The starting design was a 63-residue helical minibinder directed at calcium-binding protein 39 from a flowering plant (Mesangiospermae).

Target sequence, possibly a single domain: MSFSFFKPSRPKTPPEVAKAIKDSLNALDTKTVAEVKALEKAMEEVEKNFTAMRCMLSGDGEVEPNVEQVSQLAFEISKEDVISLVIHKLPTLGWEARKDLVHCWSILLKQQVDSTHCCVEYIEKNLELLDFLVVCYDNKEIALNCGNMLRECIKFPTLAQ

Starting binder: SVKEAIEQLREALKNATRRRYWQIAAYAFELIEYIEENGDDNEELLEAAEEILREVVELVKEN

Predicted starting complex, target first:
Amino acid sequence: MSFSFFKPSRPKTPPEVAKAIKDSLNALDTKTVAEVKALEKAMEEVEKNFTAMRCMLSGDGEVEPNVEQVSQLAFEISKEDVISLVIHKLPTLGWEARKDLVHCWSILLKQQVDSTHCCVEYIEKNLELLDFLVVCYDNKEIALNCGNMLRECIKFPTLAQ
Amino acid sequence: SVKEAIEQLREALKNATRRRYWQIAAYAFELIEYIEENGDDNEELLEAAEEILREVVELVKEN
């Protein structure tokens, strides 16, 4: 029985979180140097969405994660090119967003829906993403993040062959 | 040991295919983190691990 009688707003569902992530990452592409304030707002929206993802996947210290929401979020993220978008936007993410992403990455990769690791399967079909993570070592600002993400990927035999 | 791991990675790189590049890069990065986190400031070992990683990056870019 839920005992939260005075919620100020409804929590987002896994599809809503995945869509928010996708939309906010795409908004980064539409900014230029001349639009510095708009870019900063778009980056803040990405960080907000990544925090929502982290809270759904691992809880916020007070509320434990819901197992079905965790696996559904991994499925939604794997379904719509969101994984590719997340990886390619790594150079534009702020430090806090990258930390949240790295934390979530291992959880997402481990999720199974119908005995399938849906995020791993996406990467299997898009192996150039692993090349991108390796090449990102040239960017010292994100190298640590990319290395950690790559290491989690190669724990799966289908990606380490 | 770290030194032995570095030599194993160098040997693995000599005959590696593309999928082995990803694995070698991941392990080289892990060694770099280990050296930095454990307070062992052996610059020679750190540079050797970083060299392996730079070589893998270039191989990935070329192929």

All structures and binding effects described here were predicted from modelled interfaces, and none was measured.

The binder lay against the target with its second and third helices. On helix 2, Trp22, Ala25, Ala26 and Phe29 covered a largely hydrophobic target surface including Leu130, Val134, Gly147, Leu150 and Ile154. On helix 3, Leu53, Val57 and Val60 met the target around Val134 and Tyr137. Salt bridges joined binder Arg18, Glu33 and Lys61 to target Asp131, Arg151 and Asp138, respectively.

## Variant 1: Glu30 to asparagine

With asparagine in place of Glu30, predicted binding improved over the starting design. The glutamate on helix 2 had only rested against target Arg151, whereas the shorter, neutral amide formed a hydrogen bond with it. Binder Trp22 also shifted from target Leu127 and Asp131 toward Cys153, Ile154 and Leu159, so either change may have contributed. This variant became the current lead.

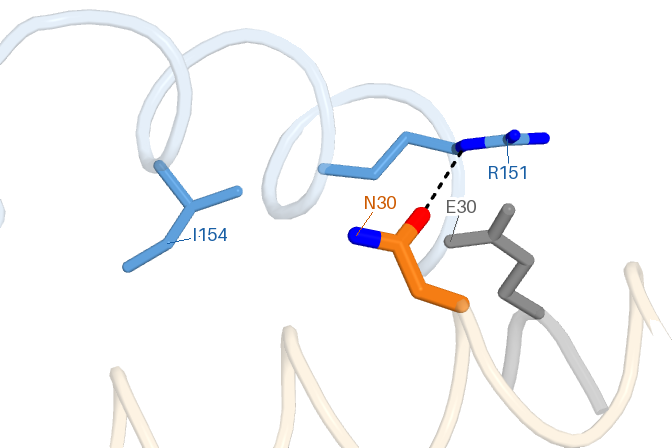
Asparagine (orange) in place of Glu30 (gray), with target Arg151 and Ile154 (blue). Here and below, any dashes link polar atoms that lie close in one sampled model; the text follows the consensus of the predictions, so the two can differ.

## Variant 2: Arg20 to threonine

With threonine introduced in place of Arg20, the modelled affinity fell sharply. The arginine had reached from helix 2 to hydrogen-bond with the backbone of target Gln161. Threonine only grazed that residue and was probably too short to supply the bond. The current lead kept Arg20.

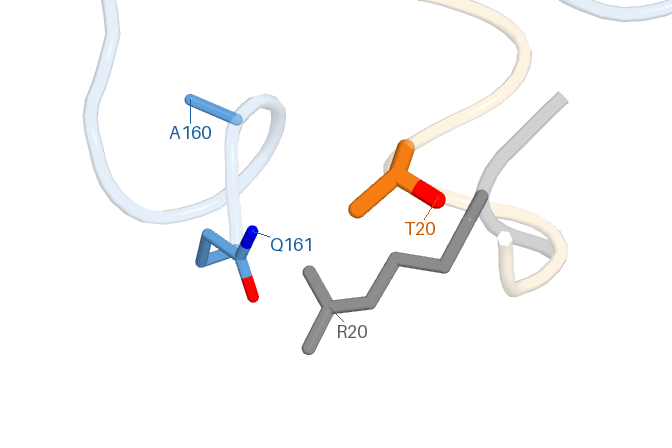
Threonine in place of Arg20, with target Ala160 and Gln161.

## Variant 3: Tyr27 to phenylalanine

With phenylalanine in place of Tyr27, predicted binding weakened. The tyrosine on helix 2 had leaned on target Ile154, but phenylalanine made no lasting contact, and binder Trp22 slipped back toward target Leu127 and Asp131. The hydroxyl may have helped position the ring, although no partner for it was evident on the target.

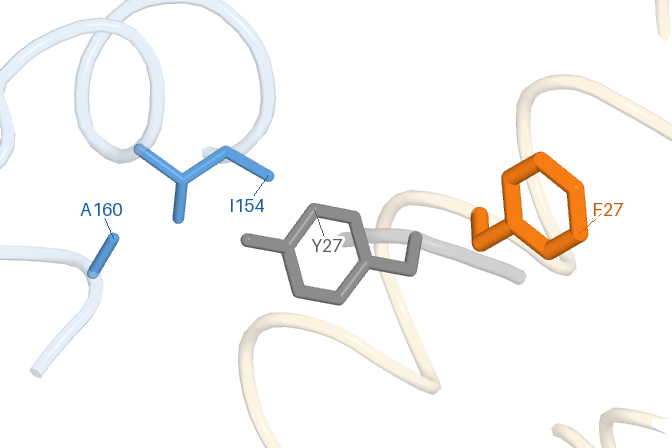
Phenylalanine in place of Tyr27, with target Ile154 and Ala160.

## Variant 4: Tyr27 to arginine

The variant with arginine in place of Tyr27 was predicted to perform worse than the current lead. Contact with target Ile154 again disappeared, and binder Trp22 made the same shift. A flexible, charged chain seemed a poor substitute for a ring beside this hydrophobic residue.

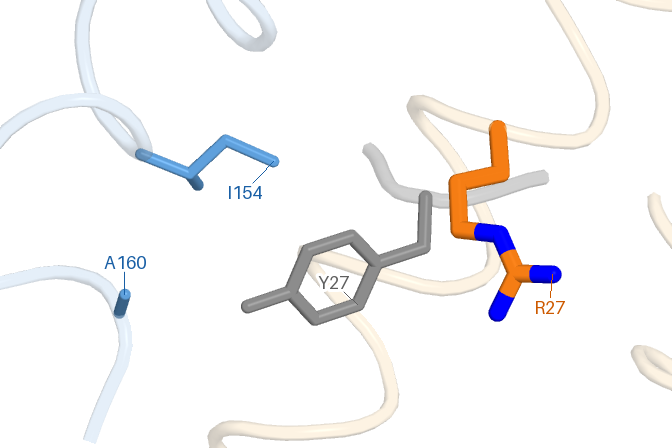
Arginine in place of Tyr27, with target Ile154 and Ala160.

## Variant 5: Tyr27 to leucine

Leucine in place of Tyr27 decreased the computed affinity. It too failed to hold target Ile154, and binder Trp22 moved as before. Since neither leucine nor phenylalanine matched tyrosine, hydrophobicity alone appeared insufficient here, and Tyr27 stayed.

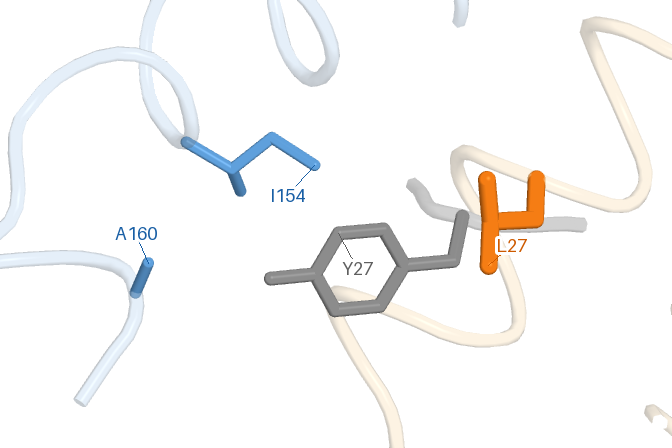
Leucine in place of Tyr27, with target Ile154 and Ala160.

## Variant 6: Ala26 to isoleucine

For isoleucine in place of Ala26, the prediction was stronger binding than the current lead. Alanine, in the middle of helix 2, had touched target Leu150 and Ile154. Isoleucine kept both and reached Arg151, plausibly filling space that a methyl group left open.

Elsewhere, binder Arg18 met target Leu127, and binder Arg19 gained hydrogen bonds to the target backbone at Thr158 and Leu159. The gain came even though binder Trp22 left target Cys153, Ile154 and Leu159. The current lead now carried Ile26 and Asn30.

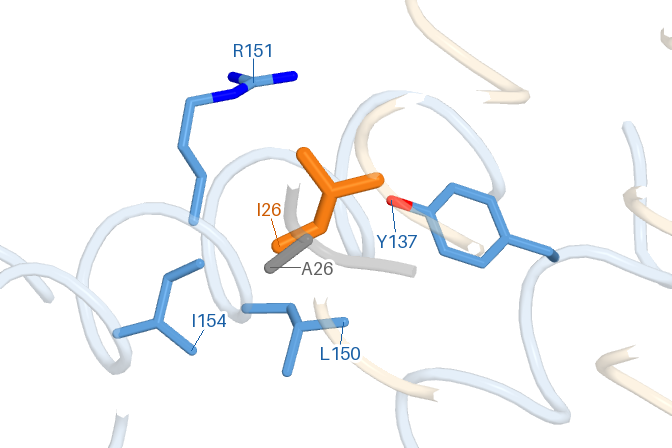
Isoleucine in place of Ala26, with target Tyr137, Leu150, Arg151 and Ile154.

## Variant 7: Trp22 to tyrosine

With tyrosine introduced in place of Trp22, the expected affinity fell. Tyrosine preserved the hydrogen bond to target Asp131 and the packing against Leu130, Val134 and Leu150, gaining Ile154 but losing Leu127. Binder Arg18 also left target Leu127, and binder Arg19 lost its bonds to the target backbone. The larger indole may have seated this end of helix 2 better, and it was retained.

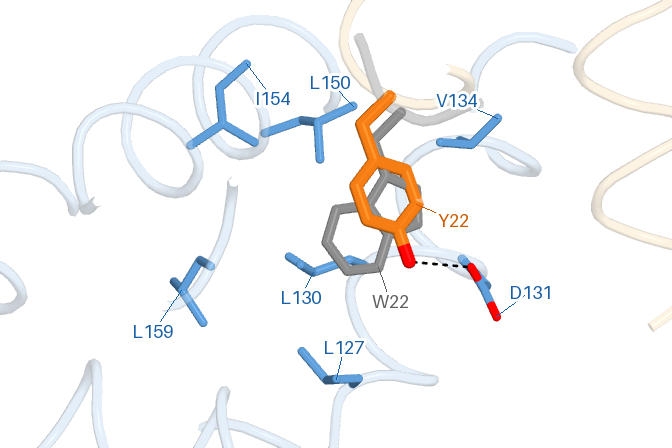
Tyrosine in place of Trp22, with target residues including Leu127, Leu130, Asp131 and Leu150.

## Variant 8: Gln23 to valine

With valine in place of Gln23, predicted binding held about steady. The glutamine on helix 2 had hydrogen-bonded to the backbone of target Ala160, while valine merely brushed Ile154. That bond apparently added little, perhaps because water could satisfy the same groups. The replacement was not carried forward.

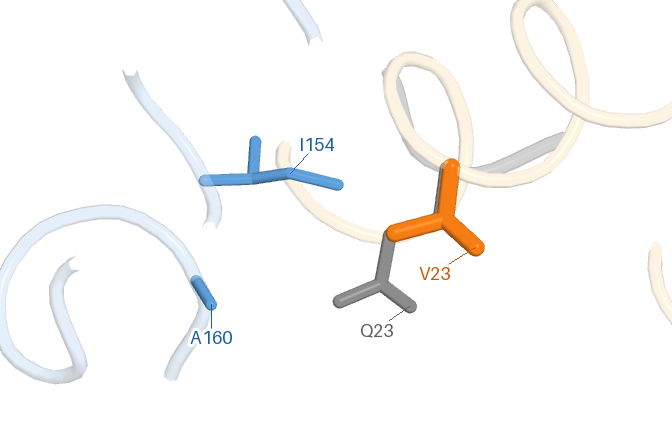
Valine in place of Gln23, with target Ile154 and Ala160.

## Variant 9: Thr17 to alanine

The variant with alanine in place of Thr17 was predicted to perform far worse than the current lead. Threonine, in the loop before helix 2, had no stable target contact. Alanine touched target Val134, but the contacts of binder Arg18 with target Leu127 and binder Arg19 with target Leu159 were lost. Threonine often caps the start of a helix, so its role may have been structural.

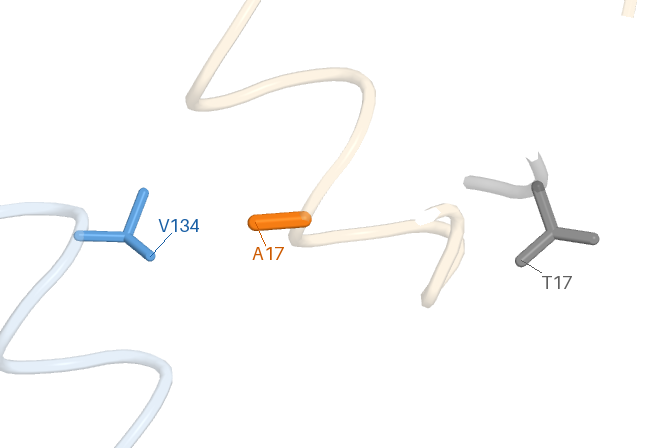
Alanine in place of Thr17, with target Val134 and the old binder laid onto the new pose.

## Variant 10: Arg19 to tyrosine

Tyrosine in place of Arg19 lowered the modelled affinity. Near the start of helix 2, arginine had lain against target Gln161 and bonded to the backbone of Thr158 and Leu159. Tyrosine settled against Ile154, Ala160 and Gln161 without those bonds, and binder Gln23 lost its own to target Ala160. The added packing apparently did not repay the polar losses.

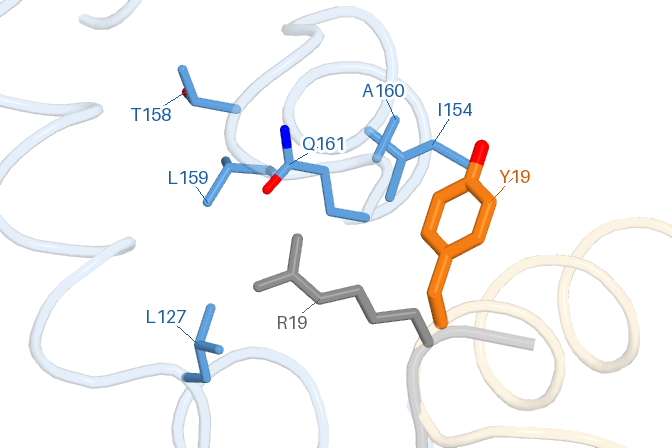
Tyrosine in place of Arg19, with target residues including Ile154, Thr158, Leu159 and Gln161.

## Variant 11: Phe29 to lysine

For lysine in place of Phe29, the prediction was much weaker binding than the current lead. The ring on helix 2 had nestled against target Tyr137, Ala143 and Leu144, whereas lysine only skimmed the first two. A flexible chain with a charged tip was probably ill suited to this nonpolar patch.

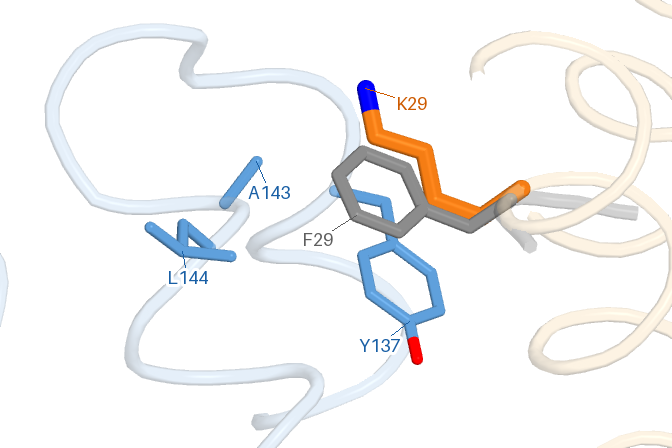
Lysine in place of Phe29, with target Tyr137, Ala143 and Leu144.

## Variant 12: Arg19 to methionine

With methionine introduced in place of Arg19, the computed affinity dropped steeply. Methionine made only glancing contact with target Leu127 and Gln161, and binder Arg18 lost its hold on Leu127. Although long, the new side chain could not donate hydrogen bonds to the target backbone, which likely contributed to the loss.

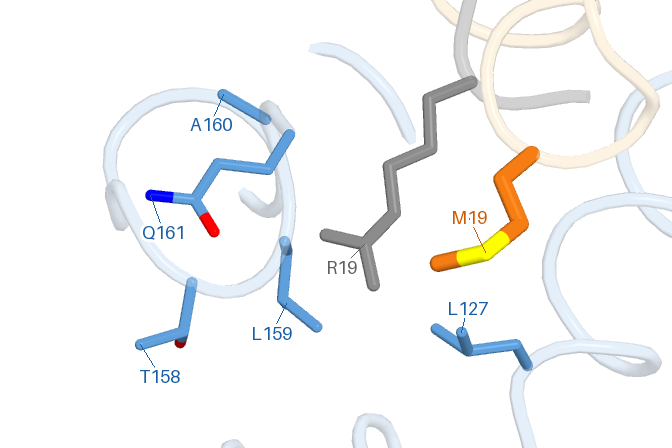
Methionine in place of Arg19, with target Leu127 and Thr158 through Gln161.

## Variant 13: Phe29 to valine

With valine in place of Phe29, predicted binding weakened greatly. Valine still met target Tyr137 but no longer reached Ala143 or Leu144. Together with the lysine result, this suggested that the position needed size as well as hydrophobicity.

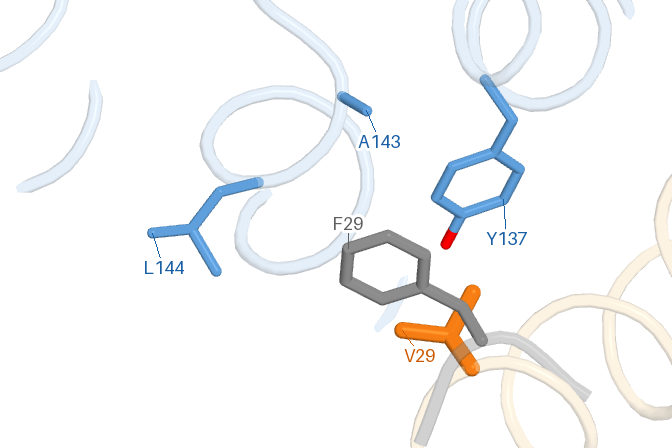
Valine in place of Phe29, with target Tyr137, Ala143 and Leu144.

## Variant 14: Leu53 to methionine

The variant with methionine in place of Leu53 was predicted to fare far worse than the current lead. Both side chains reached target Tyr137 from helix 3, so the local contact did not explain the result. Binder Phe29 and Glu33 gained contacts with target Arg151 while binder Trp22 lost target Val134 and Leu150, hinting at a change in how helix 2 sat. Leu53 stayed.

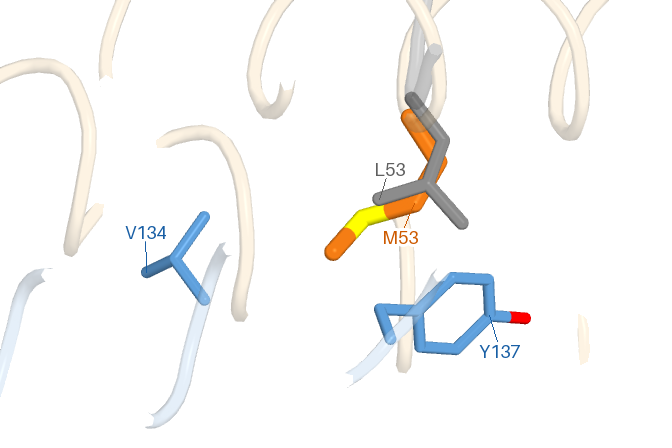
Methionine in place of Leu53, with target Val134 and Tyr137.

## Variant 15: Ile26 to valine

Valine in place of Ile26 increased the predicted affinity. It kept target Leu150 and Ile154 and released Arg151. Binder Trp22 returned to target Cys153, Ile154 and Leu159, while binder Arg18 and Arg19 gave up the contacts gained with isoleucine. Valine may have filled the site better than alanine while leaving the tryptophan more room than isoleucine did. The current lead now carried Val26 and Asn30.

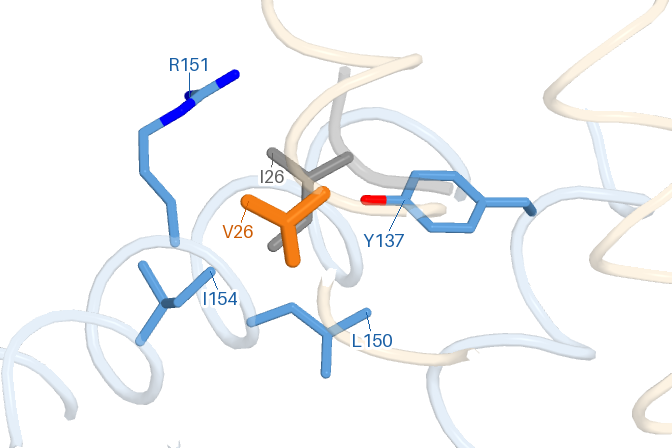
Valine in place of Ile26, with target Tyr137, Leu150, Arg151 and Ile154.

## Variant 16: Arg19 to leucine

For leucine in place of Arg19, the prediction was weaker binding than the current lead. Both residues touched target Gln161, and arginine had no bonds to the target backbone to lose here, so those bonds could not be its whole value. Binder Trp22 moved from target Leu150, Cys153 and Ile154 toward Leu127, Asp131 and Val134, suggesting an indirect effect.

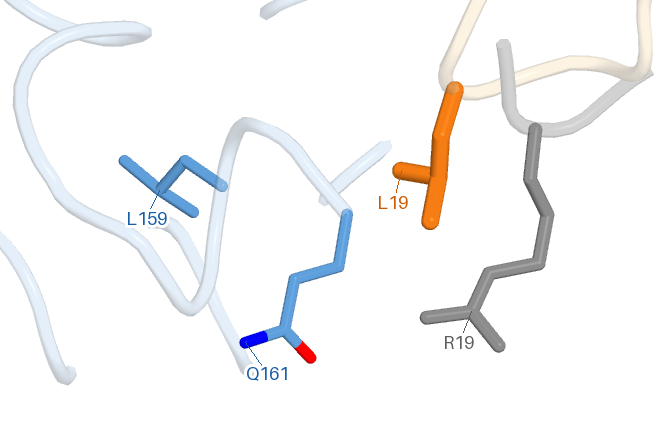
Leucine in place of Arg19, with target Leu159 and Gln161.

## Variant 17: Thr17 to alanine, alongside Val26

With alanine introduced in place of Thr17, this time alongside Val26, the modelled affinity fell sharply. Neither residue held a contact with the target, yet binder Trp22 withdrew from target Leu150, Cys153 and Ile154. A large loss in both backgrounds supported a structural role for this loop threonine.

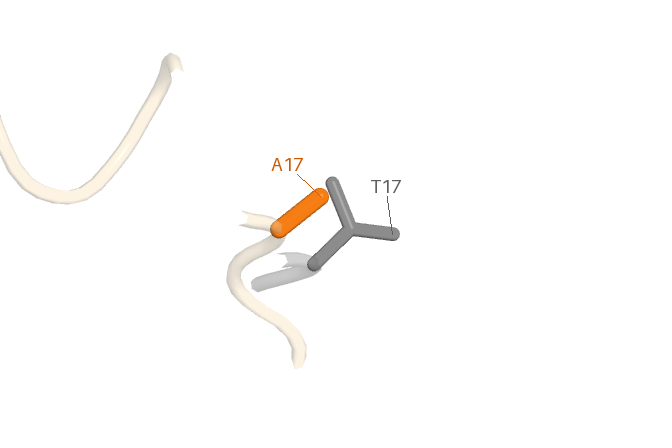
Alanine in place of Thr17, with no target residue near enough to be drawn.

## The resulting design

The best design was variant 15, with valine in place of Ala26 and asparagine in place of Glu30. It was predicted to bind far better than the start, and its interface was modelled with confidence.

Final binder: SVKEAIEQLREALKNATRRRYWQIAVYAFNLIEYIEENGDDNEELLEAAEEILREVVELVKEN

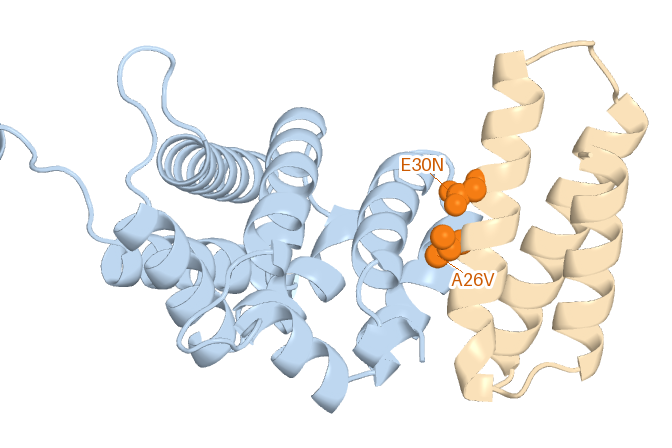
The final complex, with the target pale blue, the binder pale orange, and the side chains of Val26 and Asn30 as orange spheres.

## What this target wanted from a binder

The predictions favored a hydrophobic face on helix 2 with carefully sized side chains. This meant tryptophan at binder position 22 against target Leu130 and Leu150, valine at 26 against Leu150 and Ile154, tyrosine at 27 beside Ile154, and phenylalanine at 29 spanning Tyr137 and Leu144. On helix 3, leucine at 53 was preferred to methionine against target Tyr137.

Around that face, they favored asparagine at binder position 30 for a hydrogen bond to target Arg151, arginines at 19 and 20 near target Gln161, and threonine at 17 in the loop. Position 23 tolerated valine. The predictions argued most strongly against lysine or valine at 29, methionine at 19 or 53, threonine at 20, and alanine at 17, where the original residue mattered without steadily touching the target.